Antibody Fv designs against a pyridoxamine 5'-phosphate oxidase

The starting design is an antibody Fv modelled against pyridoxamine 5'-phosphate oxidase, or possibly one domain of it, from an unclassified Deltaproteobacteria organism. All structures and outcomes here are model predictions, not experimental results.

Target: MDLRTYFEENQGHGVLSTANDKGEVGIAMFAKPHVMDDGTVAFIMQHKLTHANLQTNPHAAYLFIEAEPEGGKKWAGKRLILRMKGEEEDTERLYAMRRHARDPGDKVRFLVFFEVMKVLPLTGTGEEG

Starting design: VH: EVQLVQSGAEVKKPGASVKVSCKASGYTFTAYYIYWVRQAPGQGLEWIGEIKTNGLYKNFNEKFKSRATLTVDTSTSTAYLELSSLRSEDTAVYYCARDIRLLYWGQGTLVTVSS VL: DIQMTQSPSSLSASVGDRVTITCKASQNIYFLLAWFQQKPGKAPKGLIYSATKLQSGVPSRFSGSGSGTDFTLTISSLQPEDFATYYCQQSFDDSLTFGQGTKVEIK

Backbone model:
């Protein structure tokens, strides 16, 4: 199952982990990424700790936990090992992709694109599935 | 349209330095990374390094780390590679590229190092 | 550094031939392998990413296979415009290493 289909078909909770150039880690709740036609994934974010970390360190990881695992499993989901490849600030494309209407007075947002380096199961060996 | 336009060919003597420019257009320069790759005559491709164009992240092939400097000028949307202590084996075409998949390439800059 | 070794270094083939080029990584790089085509005097052009996925605009006669350490680029029916040098490139770590290249000559 490709990532676009996977995230379209599964509800759940996600966290995005980043680090600064000194290796000090940050973690934040993030809704499912937008999966682009070429397989890159994108997250929309404001300039907070996560975005600040990405300015000096392109590495990230996204952990996604399925709300309703199949087959009576206690846990199911994916871990994405990510590398930032680019971003857009406050662009038309960003607002077309948002799941929520733009509020008046909204702070600047960034559409941050990542190359997917590995796709790992929620638990297990770390090999791509 | 994304375009990367590089500076012209250079002839240098051993021990000198060279600075190759890569001017970007068709996108927001500060939002992406620039990658540098070279190719010696009749040889393969060799990655030199990368820079996030806000200047806050750089990464180098260890082979070049002591001699290569990557910089940007955001006011002109231009990235620079400077290579010092040139040797004859540094004779190559130097390319800039954008995207970790290396989808957008400059036209290349021939640097010739000869006595 | 991860070392990428291509085989063969060069080959000659006729139009219509099936051509295979192999690339071996010195360690497990999972699917993080790309293939490039370079014609004389031109910058490289991406063909395959993530080991098996075709870049937009690349003819379907090109295909990639493999994972882990052993990868293959296949041209199912060689065309005159496929005369070029082919490179594999790993993106698993931050060093982005290329193979040494495979020159394909049309007879």
């Amino acid at each position: 199952m490709d990532l676009r289909t996977y995230f379209e078909e599964n509800q759940g909770h996600g966290v995005l982990s980043t680090a600064n150039d000194k290796g000090e880690v940050g973690i934040a709740m993030f809704a499912k990424p937008h999966v682009m036609d070429d397989g890159t994934v994108a997250f929309i974010m404001q300039h907070k700790l996560t975005h600040a970390n990405l300015q000096t360190n392109p590495h990230a990881a996204y952990l996604f936990i399925e709300a309703e695992p199949e087959g009576g499993k206690k846990w199911a989901g994916k871990r994405l090992i990510l590398r930032m490849k680019g971003e857009e600030e406050d662009t038309e494309r960003l607002y077309a992709m948002r799941r929520h209407a733009r509020d008046p007075g909204d702070k600047v947002r960034f559409l941050v694109f990542f190359e997917v380096m590995k796709v790992l199961p929620l638990t297990g060996t770390g090999e791509e599935g | 349209e994304v375009q990367l336009v590089q500076s012209g060919a250079e002839v240098k003597k051993p021990g000198a330095s060279v600075k190759v420019s890569c001017k970007a257009s068709g996108y927001t320069f500060t939002a992406y990374y620039i990658y540098w790759v070279r190719q010696a005559p009749g040889q393969g491709l060799e990655w030199i390094g990368e820079i996030k164009t806000n200047g806050l992240y750089k990464n180098f092939n260890e082979k070049f780390k002591s001699r290569a400097t990557l910089t940007v000028d955001t006011s002109t949307s231009t990235a620079y590679l400077e290579l010092s202590s040139l040797r004859s084996e540094d004779t190559a075409v130097y390319y800039c590229a954008r995207d970790i998949r290396l989808l957008y390439w400059g036209q290349g800059t021939l640097v010739t190092v000869s006595s | 550094d991860i070392q990428m070794t291509q085989s063969p270094s060069s080959l000659s083939a006729s139009v219509g031939d099936r051509v295979t080029i192999t690339c071996k990584a010195s360690q497990n790089i999972y699917f993080l392998l790309a293939w490039f085509q370079q014609k004389p005097g031109k910058a490289p052009k991406g063909l395959i990413y993530s080991a098996t996925k075709l870049q937009s605009g690349v003819p379907s006669r090109f295909s990639g296979s493999g994972s882990g350490t052993d990868f293959t680029l296949t041209i199912s029916s060689l065309q005159p415009e496929d005369f070029a040098t082919y490179y594999c490139q790993q993106s698993f770590d931050d060093s982005l290493t290329f193979g040494q290249g495979t020159k394909v000559e049309i007879k």

H: and L: mark the binder's heavy and light chains, and unprefixed residues are the target's. Numbering is sequential along each chain and follows no antibody scheme.

The heavy chain covers the strand from R83 to E87, with CDR-H2 reaching the helix at Q55 and T56 and the loop at P58. Salt bridges join H:E50 to R83, H:K52 to E87, H:D99 to K85, and H:R101 to D38 and E115. The light chain rests against M117 and K118 and also reaches D38 and H59. This design is the first lead, and each mutant is made from, and compared with, the current lead.

Mutant 1. The H:R101->Y variant is predicted to bind the target far worse. In CDR-H3, the arginine pairs with D38 and E115 and hydrogen bonds to the D38 backbone. With tyrosine, the binder has no reliable pose. This acidic patch appears to need a positive charge, even with K85 nearby.

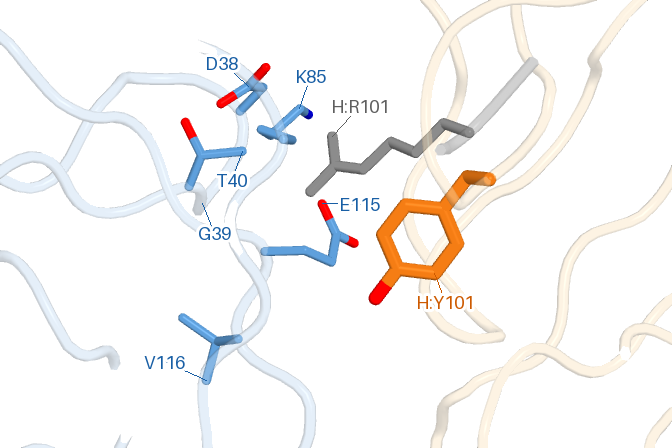
H:R101->Y laid onto the lead's pose near D38, K85 and E115, with the old side chain gray, the new one orange and target residues blue. Each close-up shows one of several predicted models, with close polar atoms joined by dashes; the text counts only contacts that most of the models share.

Mutant 2. The H:Y33->F change seems to do little to predicted binding. Phenylalanine keeps this CDR-H1 position against P58, M84 and K85, and H:D99 settles against K85. The tyrosine hydroxyl looks dispensable. The lead is unchanged.

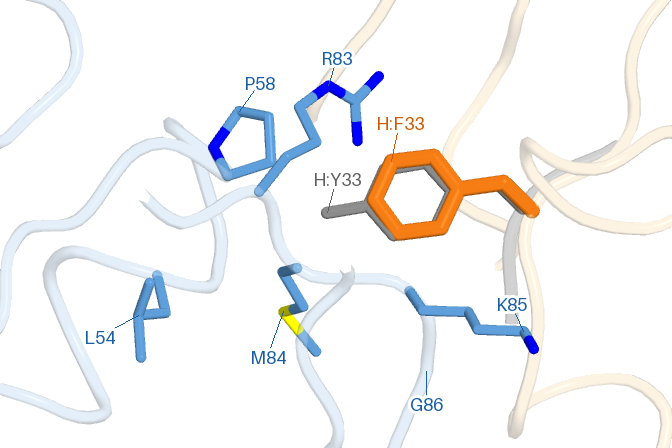
H:Y33->F beside P58, M84 and K85.

Mutant 3. Carrying H:L56->G and H:R101->Y, the binder is predicted to bind far worse than the current lead. Glycine removes the CDR-H2 side chain that lies against Q55 and T56, and no dependable pose emerges. The tyrosine edit is enough for this on its own, so the glycine's effect is hidden.

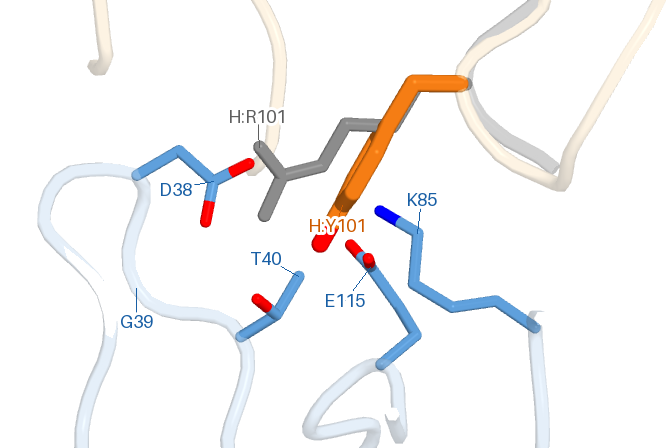
H:R101->Y laid onto the lead's pose near D38, K85 and E115.

Mutant 4. The H:Y57->H variant is expected to bind far worse. Histidine at this CDR-H2 position still touches T56 and P58, although H:Y33 loses contact with M84. A smaller, more polar ring may cover the proline less well, but the contacts hardly explain so large a drop.

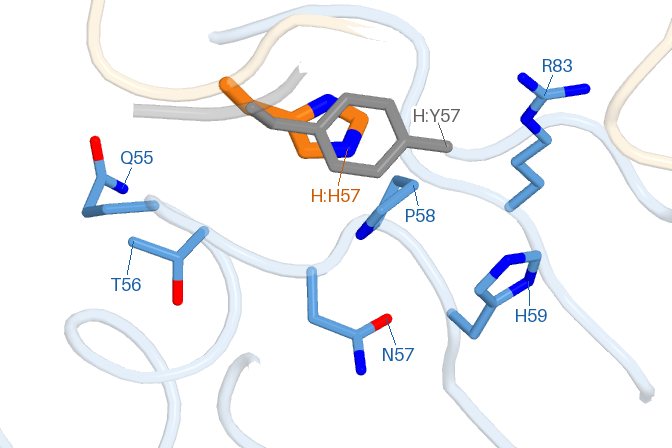
H:Y57->H beside T56 and P58.

Mutant 5. The H:Y33->H change seems to hurt predicted binding badly. The tyrosine nestles among P58, M84 and K85, while the histidine mutant has no trustworthy placement. Since phenylalanine is tolerated, this spot probably needs a large, mostly nonpolar ring.

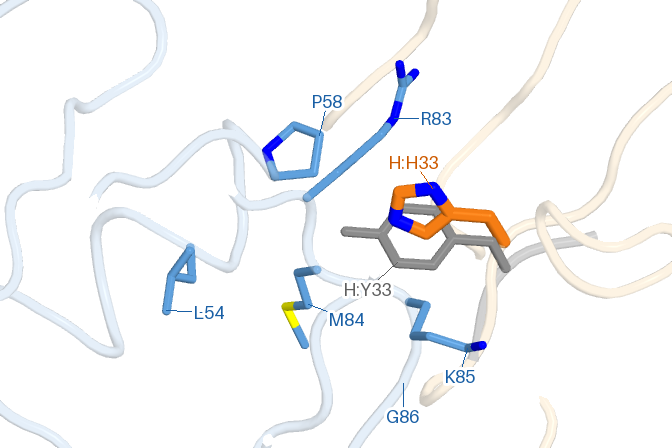
H:Y33->H beside P58, M84 and K85.

Mutant 6. With H:K58->T and H:I100->L, computed binding falls far below the current lead's. H:K58 in CDR-H2 has no lasting target contact, whereas H:I100 in CDR-H3 lies against R83, K85 and E115. The pose becomes uncertain. Leucine's different branching may fit those long side chains poorly, but neither edit is tested alone.

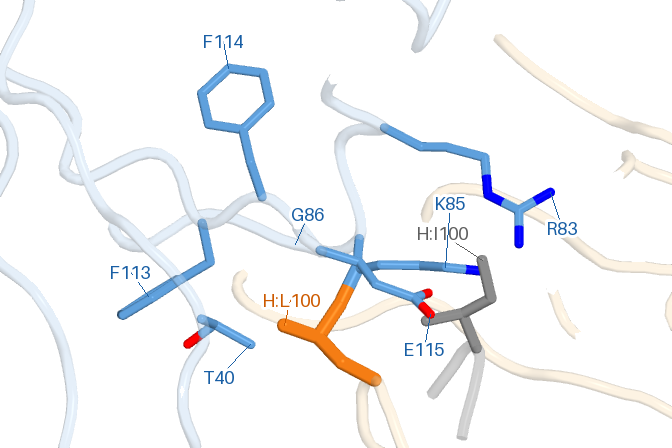
H:I100->L among R83, K85 and E115.

Mutant 7. The variant with H:L56->G and L:K53->R is expected to bind far worse. L:K53 in CDR-L2 makes no consistent contact in the lead, and the mutant cannot be placed reliably. The likelier cause is glycine, which strips the cover from Q55 and T56 and may loosen CDR-H2, though the pair does not isolate it.

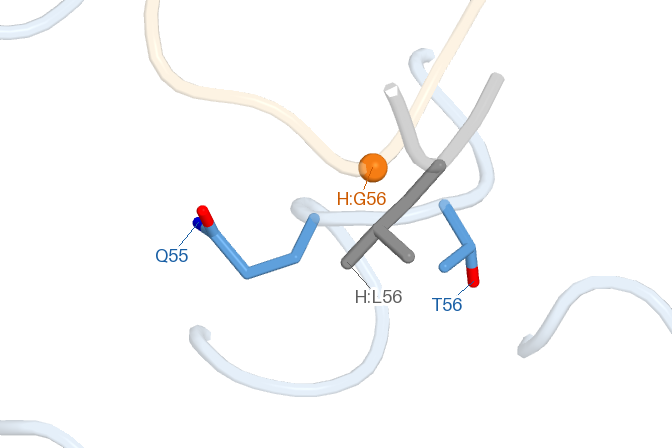
H:L56->G beside Q55 and T56.

Mutant 8. Together, H:Y33->P and H:D99->N seem to do severe harm to predicted binding. Proline removes the ring beside P58, M84 and K85, and asparagine removes the CDR-H3 charge that pairs with K85. No convincing pose remains, and either loss could be responsible.

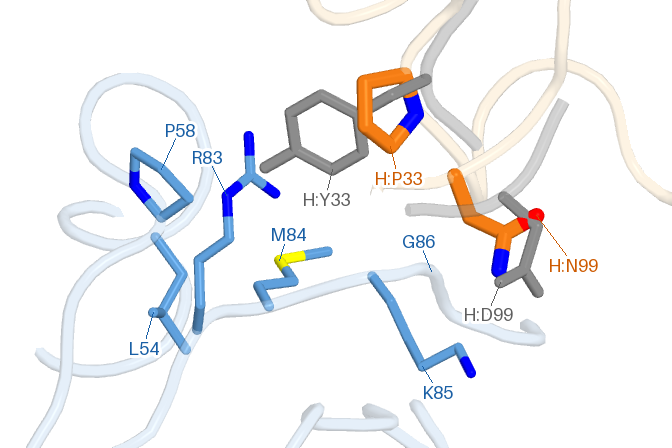
H:Y33->P and H:D99->N laid onto the lead's pose near P58, M84 and K85.

Mutant 9. Carrying H:Y33->F and L:K53->R, the binder is predicted to bind better than the current lead. Phenylalanine keeps the tyrosine's contacts. Arginine hydrogen bonds to the D37 backbone, which lysine does not steadily reach, and framework residue L:Y49 now leans on D38. Phenylalanine alone is neutral, so the gain probably comes from arginine's longer reach toward this acidic loop. Both edits enter the lead.

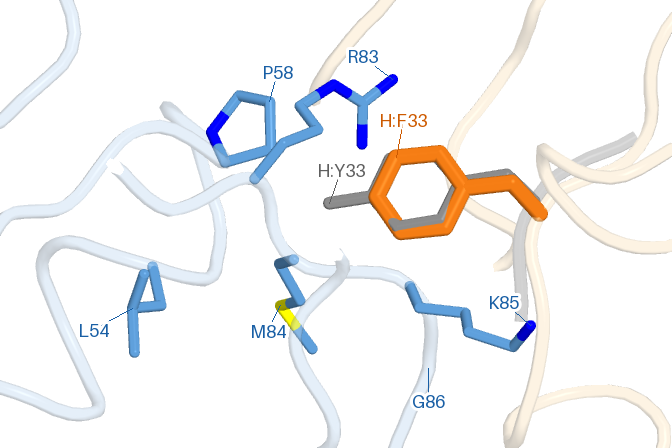
H:Y33->F beside P58, M84 and K85.

Mutant 10. The variant with H:F33->L and L:Y49->F is expected to bind far worse. Leucine gives up the flat ring against P58, M84 and K85, while L:F49 lacks the hydroxyl that bonds to the D38 backbone. The model finds no firm pose, and the two effects cannot be separated.

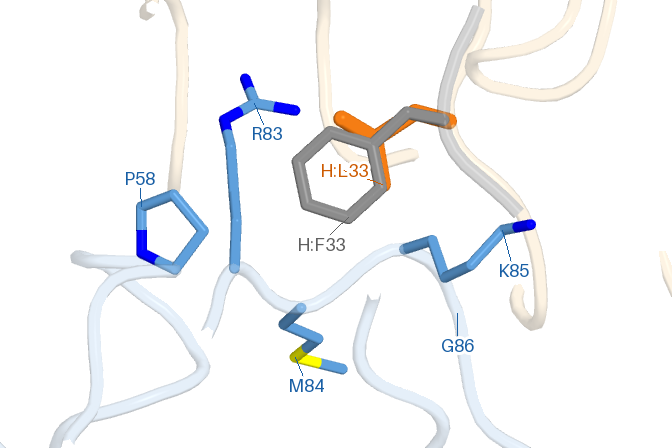
H:F33->L beside P58, M84 and K85.

Mutant 11. The H:A31->G change seems to help predicted binding. This CDR-H1 residue keeps its backbone-to-backbone hydrogen bond with E87, and H:I100 loses touch with R83. These contacts do not explain the gain, though glycine may let the loop meet the strand with less strain. The edit is carried forward.

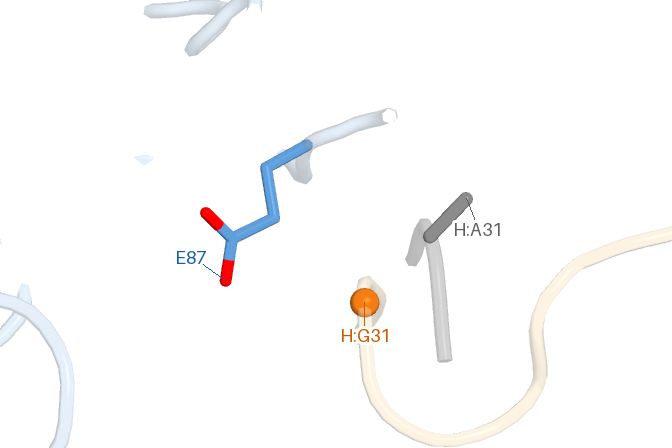
H:A31->G beside E87.

Mutant 12. With H:N54->H and H:D99->Q, modelled binding is far weaker than the current lead's. H:N54 in CDR-H2 hydrogen bonds to Q55, including its backbone, and H:D99 forms the salt bridge with K85. The mutant has no credible pose. A bulkier histidine may spoil the former, and neutral glutamine cannot make the latter, so either could matter.

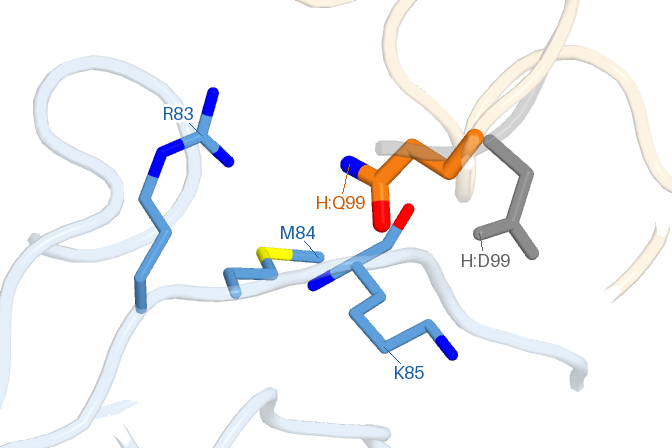
H:D99->Q laid onto the lead's pose near R83, M84 and K85.

Mutant 13. The variant with H:Y32->D and L:L32->H is predicted to bind better. In CDR-H1, aspartate gives up the tyrosine's contact with G86 and hydrogen bond to E88, and only grazes K85. In CDR-L1, histidine keeps the leucine's contact with M117 and adds hydrogen bonds to the backbone of V116 and M117. H:I100 regains R83, and H:R101 comes to rest against K85. Satisfying the strand's backbone is a plausible source of the gain, but neither edit is isolated. Both join the lead.

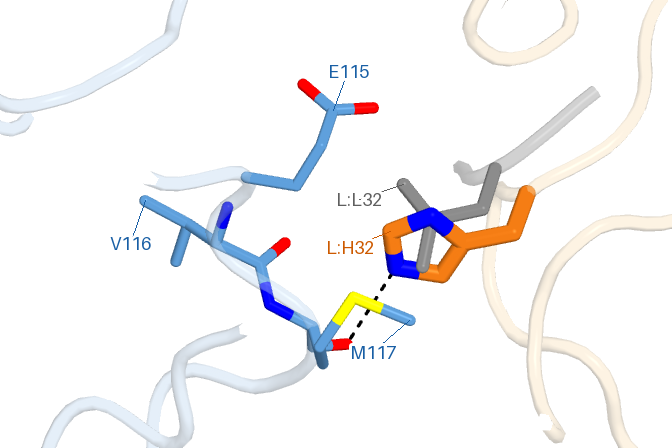
L:L32->H beside V116 and M117.

Mutant 14. The pair H:F33->L and H:L56->P seems to hurt predicted binding greatly. In the lead, H:F33 spans P58, R83, M84 and K85, and H:L56 touches T56. The mutant's placement is unreliable. Leucine may again be a poor substitute for the ring, but proline could also distort CDR-H2.

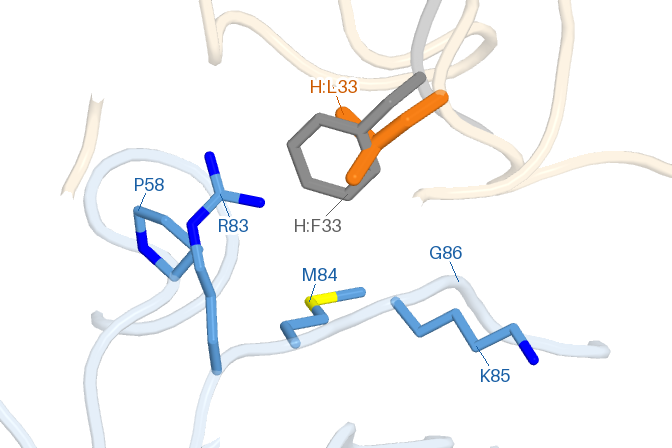
H:F33->L beside P58, R83, M84 and K85.

Mutant 15. Carrying L:F31->T, the binder is predicted to bind much like the current lead. Neither side chain at this CDR-L1 position holds a steady contact with the target, which probably explains the tolerance. The edit is not kept.

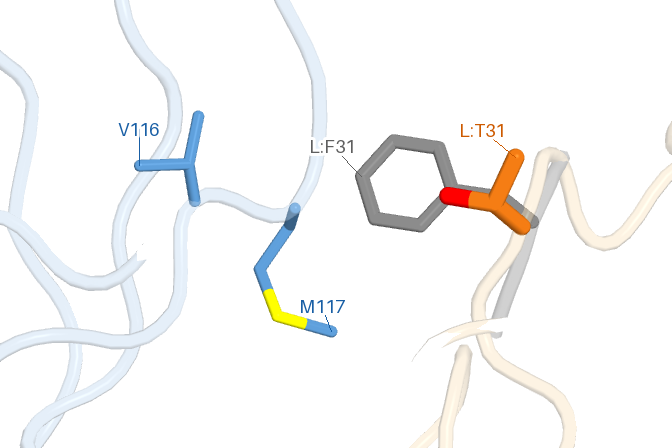
L:F31->T near V116 and M117.

Mutant 16. The variant with L:F31->R and L:R53->K is expected to bind about as well as the current lead. L:R31 stays clear of the target, like the phenylalanine. Lysine loses the arginine's bond to the D37 backbone and its contact with D38, and H:Y35 loses a hydrogen bond to R83. That these losses cost so little suggests that the benefit of L:R53 depends on context, or that L:R31 offsets them. The lead stays as it is.

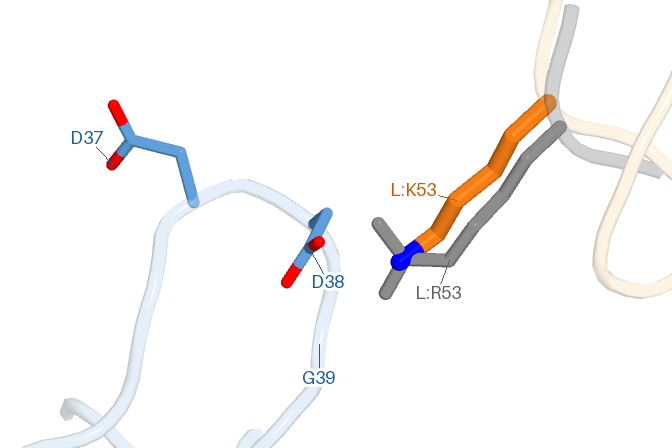
L:R53->K near D37 and D38.

The best design overall is mutant 13, which is predicted to bind far better than the start and has a confidently modelled interface. It carries H:A31->G, H:Y32->D, H:Y33->F, L:L32->H and L:K53->R.

Final design: VH: EVQLVQSGAEVKKPGASVKVSCKASGYTFTGDFIYWVRQAPGQGLEWIGEIKTNGLYKNFNEKFKSRATLTVDTSTSTAYLELSSLRSEDTAVYYCARDIRLLYWGQGTLVTVSS VL: DIQMTQSPSSLSASVGDRVTITCKASQNIYFHLAWFQQKPGKAPKGLIYSATRLQSGVPSRFSGSGSGTDFTLTISSLQPEDFATYYCQQSFDDSLTFGQGTKVEIK

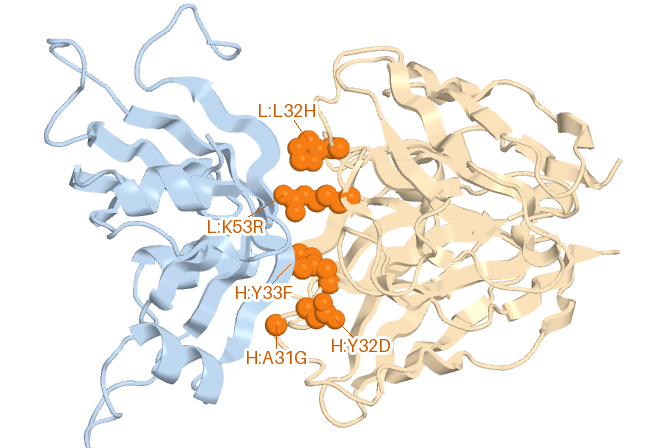
The whole final complex, with the target pale blue, the binder pale orange and side chains that differ from the start as orange spheres.

The predictions favor a binder that matches the target's charges around a nonpolar, aromatic center. The clearest preferences are H:R101 between D38 and E115, phenylalanine or tyrosine at H:33 against P58, M84 and K85, and H:Y57 over T56 and P58. H:D99 at K85, H:I100 beside it, and H:N54 and H:L56 at the helix also look worth keeping, although they change only in paired edits. The salt bridges from H:E50 to R83 and from H:K52 to E87 persist but are untested.

At the edges, the predictions favor contacts with the target's backbone: a glycine at H:31 against E87, a histidine at L:32 against V116 and M117 (introduced together with H:D32), and, less certainly, an arginine at L:53 against D37. L:31 tolerates varied side chains. The edits to avoid are tyrosine at H:101 and histidine at H:33 or H:57. On the weaker evidence of pairs, the predictions also disfavor a nonaromatic H:33, a neutral H:99, and glycine or proline at H:56.